Fitting a nanobody to an Acinetobacter Sel1 repeat protein

The starting design is a nanobody (VHH) of 116 residues with no well-defined position on its target, a Sel1 repeat family protein from an unclassified Acinetobacter. All structures and binding changes described here are computational predictions, not experimental observations.

Target sequence, possibly a single domain: MNFRLYFLPLVIVFFLSSCSSSSSEPLILSEQQEKNILNEYKGLLEKKKYEKAYKKLLTLENVNNISSYAKNELGNFYENGIYVDKNLDSALKYYAEAGNENYIPAIYNVGRVRLEQGYYTEAASIFKEIENRFLS

Starting nanobody: QVQLVESGGGLVQPGGRLRLSCAASGFRFYIYDMQWYRQSPGTERELVAAIDFIEGKTDYGDSVKGRFTISRDNAKTTVYLEMNSLKPEDTATYYCSASNKKSEYWGRGTQVTVSS

A model of the two together, with the target as the first chain:
Amino acid sequence: MNFRLYFLPLVIVFFLSSCSSSSSEPLILSEQQEKNILNEYKGLLEKKKYEKAYKKLLTLENVNNISSYAKNELGNFYENGIYVDKNLDSALKYYAEAGNENYIPAIYNVGRVRLEQGYYTEAASIFKEIENRFLS
Amino acid sequence: QVQLVESGGGLVQPGGRLRLSCAASGFRFYIYDMQWYRQSPGTERELVAAIDFIEGKTDYGDSVKGRFTISRDNAKTTVYLEMNSLKPEDTATYYCSASNKKSEYWGRGTQVTVSS
Repeated sequence: MNFRLYFLPLVIVFFLSSCSSSSSEPLILSEQQEKNILNEYKGLLEKKKYEKAYKKLLTLENVNNISSYAKNELGNFYENGIYVDKNLDSALKYYAEAGNENYIPAIYNVGRVRLEQGYYTEAASIFKEIENRFLS
Repeated sequence: QVQLVESGGGLVQPGGRLRLSCAASGFRFYIYDMQWYRQSPGTERELVAAIDFIEGKTDYGDSVKGRFTISRDNAKTTVYLEMNSLKPEDTATYYCSASNKKSEYWGRGTQVTVSS
């Protein structure tokens, strides 16, 4: 199955009454919609429904307030080959995007991937940055 | 406060060598692609060399390929341009840049002049 089959411009309107027409608008969810979607995703993980979980994450990577979490989770799917083929380049891309949003767990994951690749000095520098921010 | 500070420019004779450095601060350098551009008076800026953050893949402008080498040190947050076999045509202001999907940062530039 081609995962692009359901790729649409992610447009979320705060008031979703009927979704029969497509439009290219920013995905802006209410606080309750965000909580419900996140809980649904976590439930899919707990039941090991990885295909559904992956597809859910794709819809969330451009959603306000969830974007960094979703990108970090996508990075984990690619790093470990969950539902998708293992691909460290894709993992780094997703972790970096989340890290650019100042999502610290994703920065730590960049460091871990660099360590796995044998870039020990770079990985150590990344971990030291995180440690220094925590201690200050 | 994002900063990109170029250094290592100067006057050099044809056939000479220079090493440019660009010290970066105020952003997470290790998840940005880095570039060197150059500009002569009356021309548009042109790409000289680029290096990505994922694998360190490099790309070069045709006129400098084989003579210039871009490299990066993520631990020192610095990008380098080794310039060999310099020609008068390489005379320009050299600019360091950093980019990702959201942001693009530029240094102030350093002058390289190749003249006998």

Residues are numbered sequentially along each chain, not by an antibody scheme. Every replacement is in the nanobody, and each trial is built on and compared with the best design so far, initially the starting design.

Trial 1. What does Arg28Lys/Tyr30Asp/Ile31Leu do in CDR1, the first binding loop, where no contacts can yet be assigned?

Result: The variant underperforms in silico. Its position is also uncertain, and the loss cannot be traced to any one replacement.

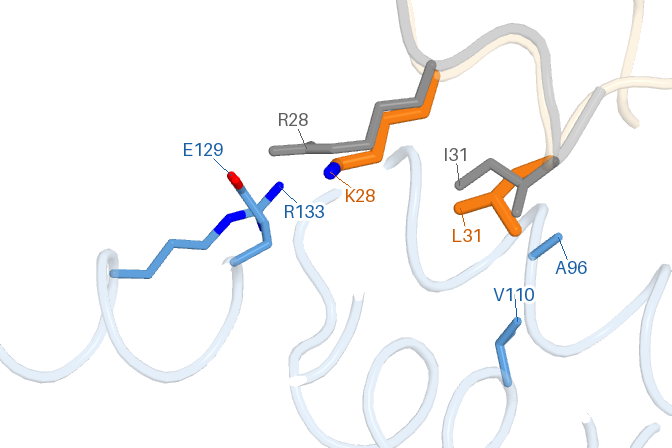
Arg28Lys and Ile31Leu near target Ala96, Val110, Glu129 and Arg133, with old side chains in gray (overlaid on the new pose), new ones in orange and target residues in blue. Here and below, any dashes link polar atoms that lie close in one sampled model; some don't hold up in repeat predictions, and the text doesn't count them.

Trial 2. Ile54 in CDR2 has no known partner. How does Ile54Asn, from hydrophobic to polar, compare?

Result: Computed binding goes down. No reliable pose emerges to explain why.

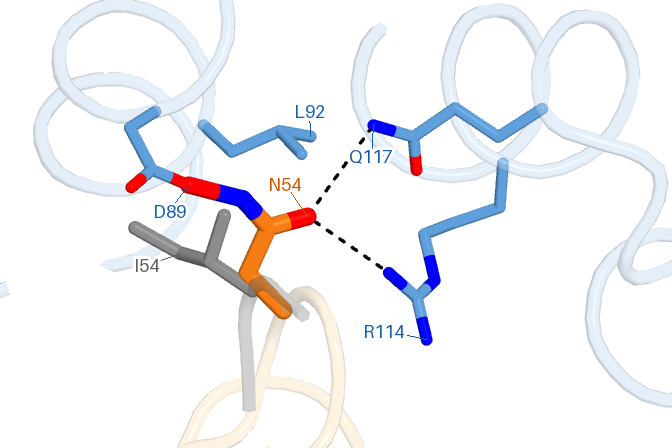
Ile54Asn, overlaid on the new pose, near target Asp89, Leu92 and Arg114.

Trial 3. With the partners of Arg28 unknown, what follows when Arg28Gln removes its positive charge?

Result: The replacement is predicted to be deleterious. The charge may matter, but the nanobody's placement is too uncertain to tell.

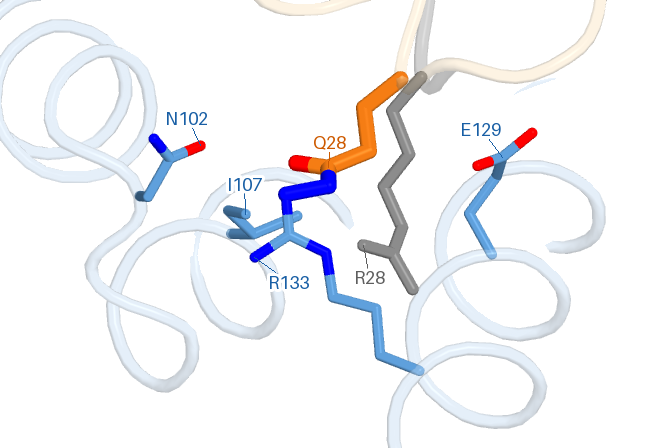
Arg28Gln, overlaid on the new pose, near target Asn102, Glu129 and Arg133.

Trial 4. Tyr30 also lacks assigned contacts. What is the effect of Tyr30Asn, which trades its ring for a small amide?

Result: This is a predicted loss, with no dependable contacts to account for it.

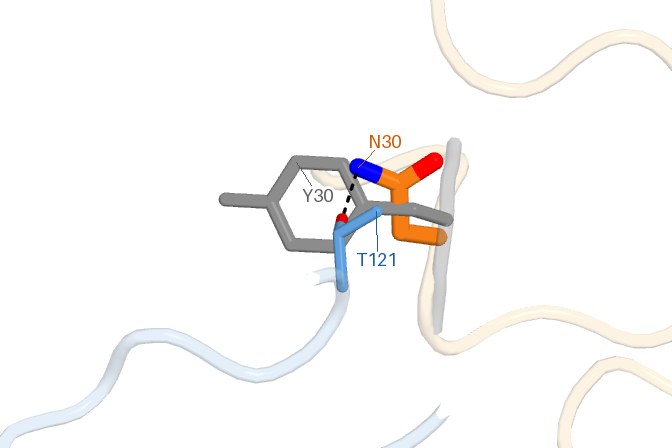
Tyr30Asn, overlaid on the new pose, near target Thr121.

Trial 5. How does Lys102Leu fare, making a CDR3 residue with no established contacts hydrophobic?

Result: It underperforms in silico. The pose stays unresolved, and so does the cause.

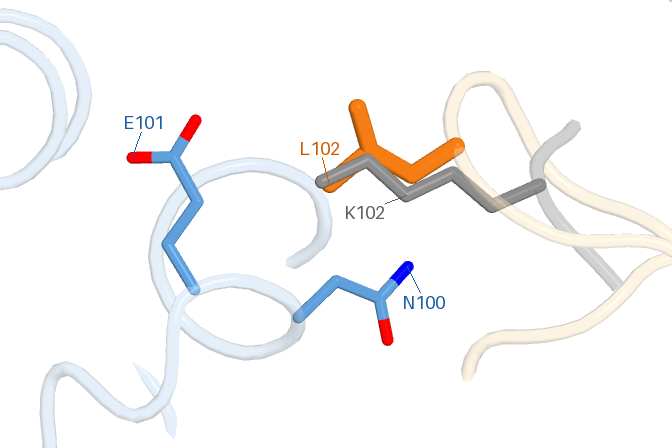
Lys102Leu near target Asn100 and Glu101.

Trial 6. What about Arg28Lys alone, which keeps the charge at this still unplaced position?

Result: Computed binding falls, again without a settled pose. Positive charge alone apparently cannot stand in for arginine.

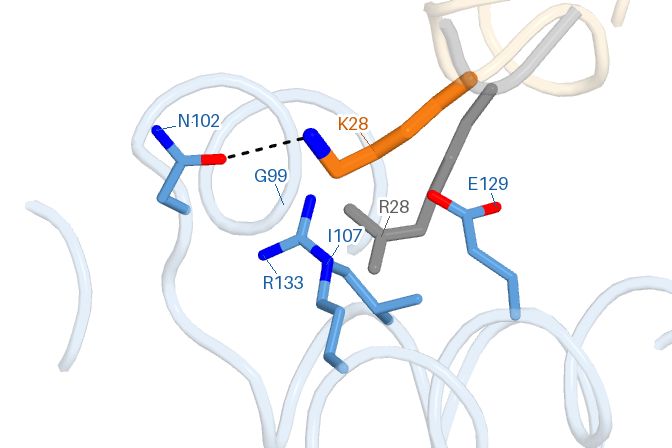
Arg28Lys, overlaid on the new pose, near target Asn102, Ile107 and Glu129.

Trial 7. Tyr32 in CDR1 has no identifiable partner. What happens when Tyr32Trp enlarges its aromatic side chain?

Result: The variant outperforms in silico and becomes the best design so far. The nanobody now adopts a credible pose, with Trp32 grazing target Asn100. So light a touch hardly explains the gain, though the larger ring may help seat the loop.

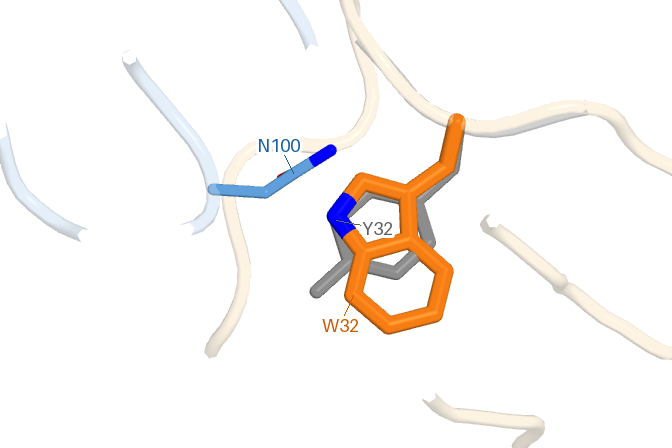
Tyr32Trp, overlaid on the new pose, beside target Asn100.

Trial 8. In this pose, Ile54 rests against target Asp89 and makes a backbone hydrogen bond with target Arg114. How does Ile54Met compare?

Result: The predicted loss is large, and the pose becomes unreliable. Since asparagine also fares worse here, the site may need isoleucine's compact, branched shape as well as its hydrophobicity.

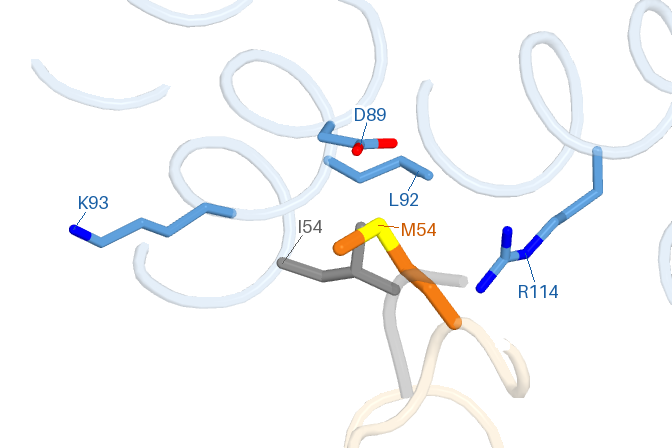
Ile54Met, overlaid on the earlier pose, near target Asp89, Leu92, Lys93 and Arg114.

Trial 9. Arg28 now hydrogen-bonds to target Asn102, lies against Ile107 and forms a salt bridge with Glu129, close to the target's like-charged Arg133. What does Arg28Lys do in this setting?

Result: Computed binding drops sharply, and the nanobody loses its defined position. Arginine's flat guanidinium group can donate hydrogen bonds in several directions, so it probably links these partners in a way lysine's amine cannot.

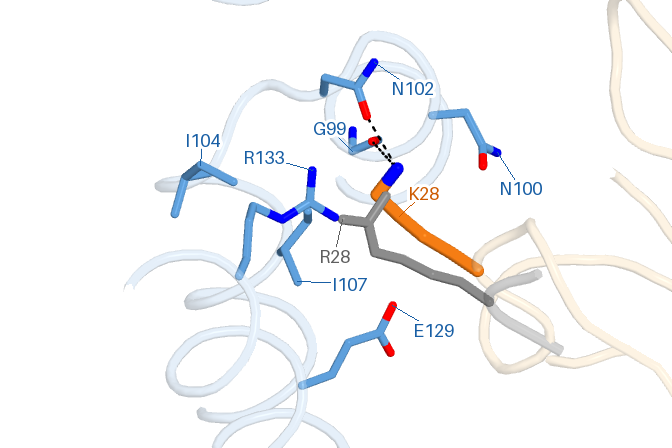
Arg28Lys among target Asn102, Ile107, Glu129 and Arg133.

Trial 10. And Arg28Met, which puts a long, uncharged side chain in place of those same Arg28 contacts?

Result: It is predicted to be strongly deleterious, leaving no trustworthy pose. Any relief from repulsion by target Arg133 seems outweighed by giving up the salt bridge and hydrogen bonding.

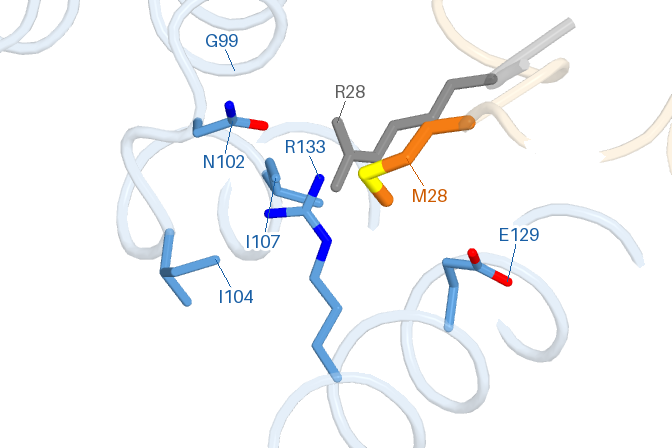
Arg28Met among target Asn102, Ile107, Glu129 and Arg133.

Trial 11. Ile31 sits against target Ala96, Asn100 and Val110. What comes of Ile31Leu, which moves the side chain's branch outward?

Result: A predicted gain makes this the best design so far. The pose shifts, Leu31 keeps those partners and adds target Gly99, and the nanobody's Trp32 settles against target Asn100. Leucine likely fits this patch more closely. The same replacement appears in trial 1, a reminder that a combination's outcome need not reflect each part.

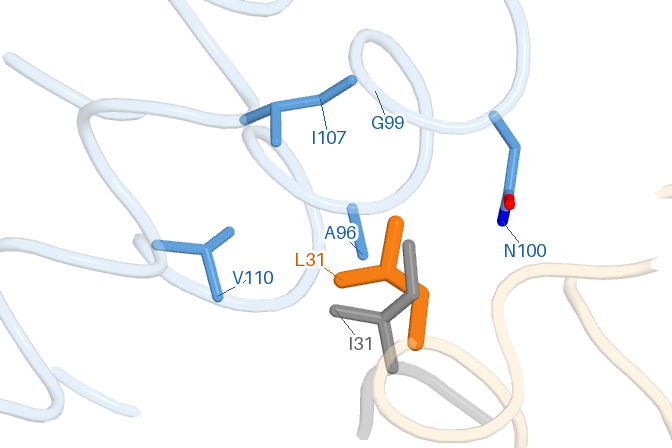
Ile31Leu against target Ala96, Gly99, Asn100 and Val110.

Trial 12. Framework residue Leu47 makes no consistent contact with the target. What does Leu47Phe change?

Result: The replacement is predicted to be neutral and is not kept. Although the pose moves, Phe47 finds no lasting partner either, which probably explains the indifference.

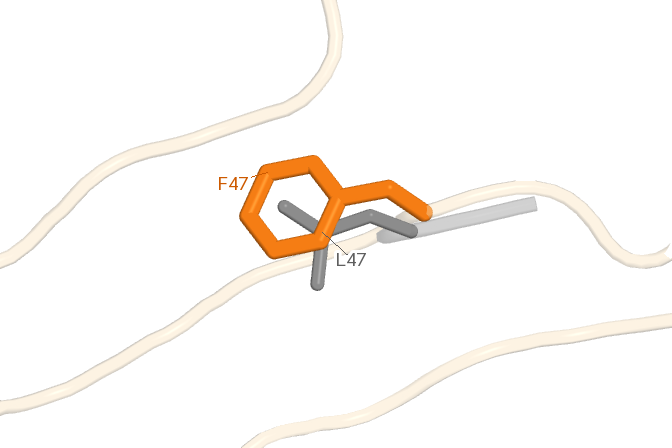
Leu47Phe, overlaid on the new pose, with no target residue close enough to draw.

Trial 13. Leu31 covers target Ala96, Gly99, Asn100 and Val110. How does the bulkier Leu31Phe fare?

Result: It underperforms by a wide margin in silico. Phe31 keeps those partners and reaches target Ile107, but the pose shifts and the nanobody's Arg28 loses its packing there. Meanwhile, target Lys93 gains a salt bridge with the nanobody's Asp33 and packing from its Phe53. The ring may crowd Arg28, at a cost the added contacts do not repay.

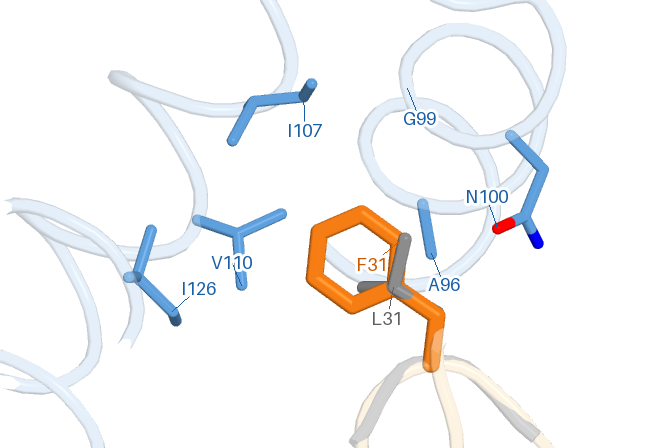
Leu31Phe near target Ala96, Gly99, Asn100, Ile107 and Val110.

Trial 14. Glu55 in CDR2 lies near target Asp89, which is also negative, while Met34 in CDR1 and Lys57 in CDR2 have no steady partners. What is the effect of Met34Leu/Glu55Arg/Lys57Ser?

Result: Computed binding goes up, and all three replacements pass into the best design so far. The pose adjusts, and Arg55 packs against target Asp89 and forms a salt bridge with it. Leu34 and Ser57 make no regular contact. Turning repulsion into attraction is a plausible reason, but no replacement is isolated, so the credit belongs to the set.

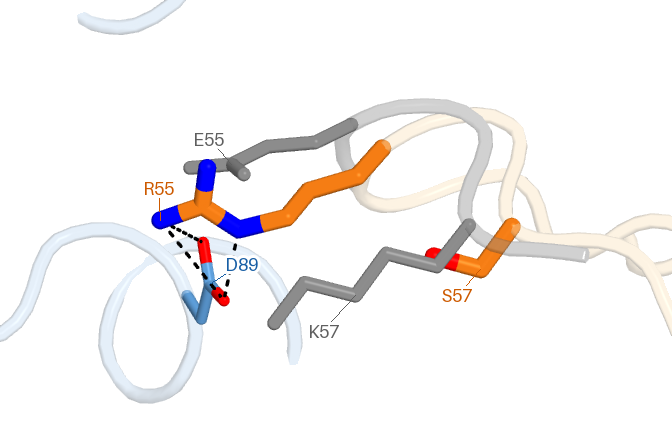
Glu55Arg and Lys57Ser, shown with target Asp89.

Trial 15. Arg55 leans on and pairs with target Asp89. What happens with the aromatic Arg55Phe?

Result: There is a large predicted loss, and the pose is no longer clear. Phenylalanine cannot form the salt bridge. Because the design with Glu55 holds a pose without that bridge, the rigid, nonpolar ring may itself be a poor fit.

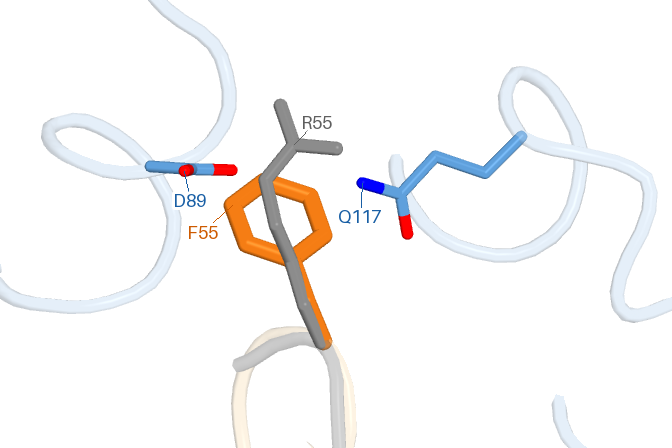
Arg55Phe, overlaid on the earlier pose, near target Asp89 and Gln117.

Trial 16. Leu31 still packs with target Ala96, Gly99, Asn100 and Val110. How does the smaller, polar Leu31Thr compare?

Result: It is predicted to be deleterious. Thr31 stays against target Ala96 and Val110, but loses Gly99 and swaps packing on Asn100 for hydrogen bonding. Elsewhere, the nanobody's Tyr30 meets target Val110 and its Asn74 meets target Glu122. Taken with isoleucine and phenylalanine, this suggests that a snug hydrophobic fit matters most here.

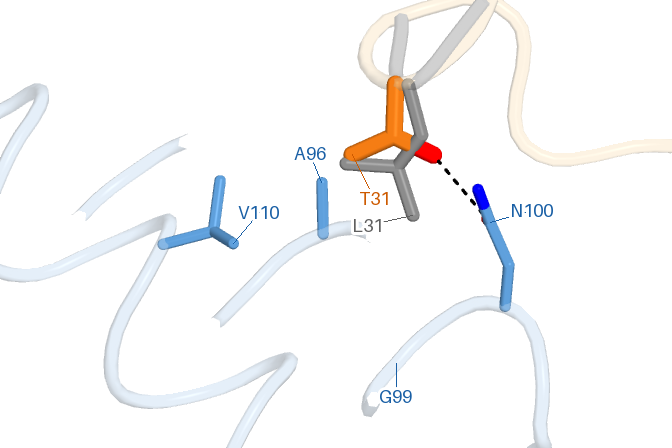
Leu31Thr near target Ala96, Gly99, Asn100 and Val110.

Trial 17. Tyr30 lies on target Ile126 and hydrogen-bonds to Glu129, Arg55 pairs with target Asp89, and the nanobody's Asn100 in CDR3 just brushes the target's own Asn100. What does Tyr30Thr/Arg55Tyr/Asn100Trp do?

Result: Computed binding goes far down, and no convincing pose remains. Threonine may be too short to do Tyr30's work, and tyrosine lacks Arg55's charge, but the effects of the three replacements cannot be separated.

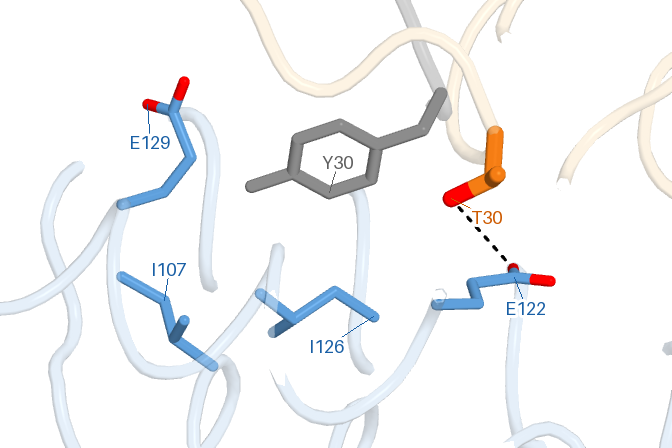
Tyr30Thr near target Ile107, Glu122, Ile126 and Glu129.

The best design overall comes from trial 14 and carries Ile31Leu/Tyr32Trp/Met34Leu/Glu55Arg/Lys57Ser. It far outperforms the starting design in silico, and its modelled interface, on a mostly helical face of the target, is of moderate confidence.

Final nanobody: QVQLVESGGGLVQPGGRLRLSCAASGFRFYLWDLQWYRQSPGTERELVAAIDFIRGSTDYGDSVKGRFTISRDNAKTTVYLEMNSLKPEDTATYYCSASNKKSEYWGRGTQVTVSS

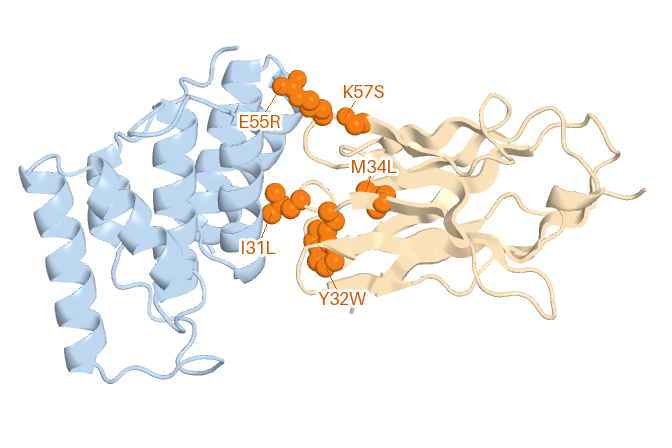
The final complex, with the target in pale blue, the nanobody in pale orange and side chains that differ from the start as orange spheres.

For this target, the predictions favor an interface carried mainly by CDR1 and CDR2. In CDR1, they favor arginine at 28, pairing with target Glu129, packing on Ile107 and hydrogen-bonding to Asn102 and the Gly99 backbone. They also favor tyrosine at 30 for target Ile126 and Glu129, a medium-sized leucine at 31 for the patch around target Ala96 and Val110, and tryptophan at 32, which in the final model hydrogen-bonds to target Asn100.

In CDR2, they favor a branched, hydrophobic isoleucine at 54 against target Asp89, Leu92 and Lys93, and a positive arginine at 55 facing Asp89. The nanobody's Phe53 packs on target Ala96 and, like Ile54, makes a backbone hydrogen bond with target Arg114. Its Asn74 hydrogen-bonds to target Glu122, and its Lys101 pairs with target Glu97. Positions 53, 74 and 101 remain untested.

The predictions argue against lysine, glutamine or methionine at nanobody position 28, a small polar residue at 30, a bulky ring or small polar residue at 31, asparagine or methionine at 54, an aromatic ring at 55 and leucine at 102. Added contacts appear to help only when they leave the main anchors in place.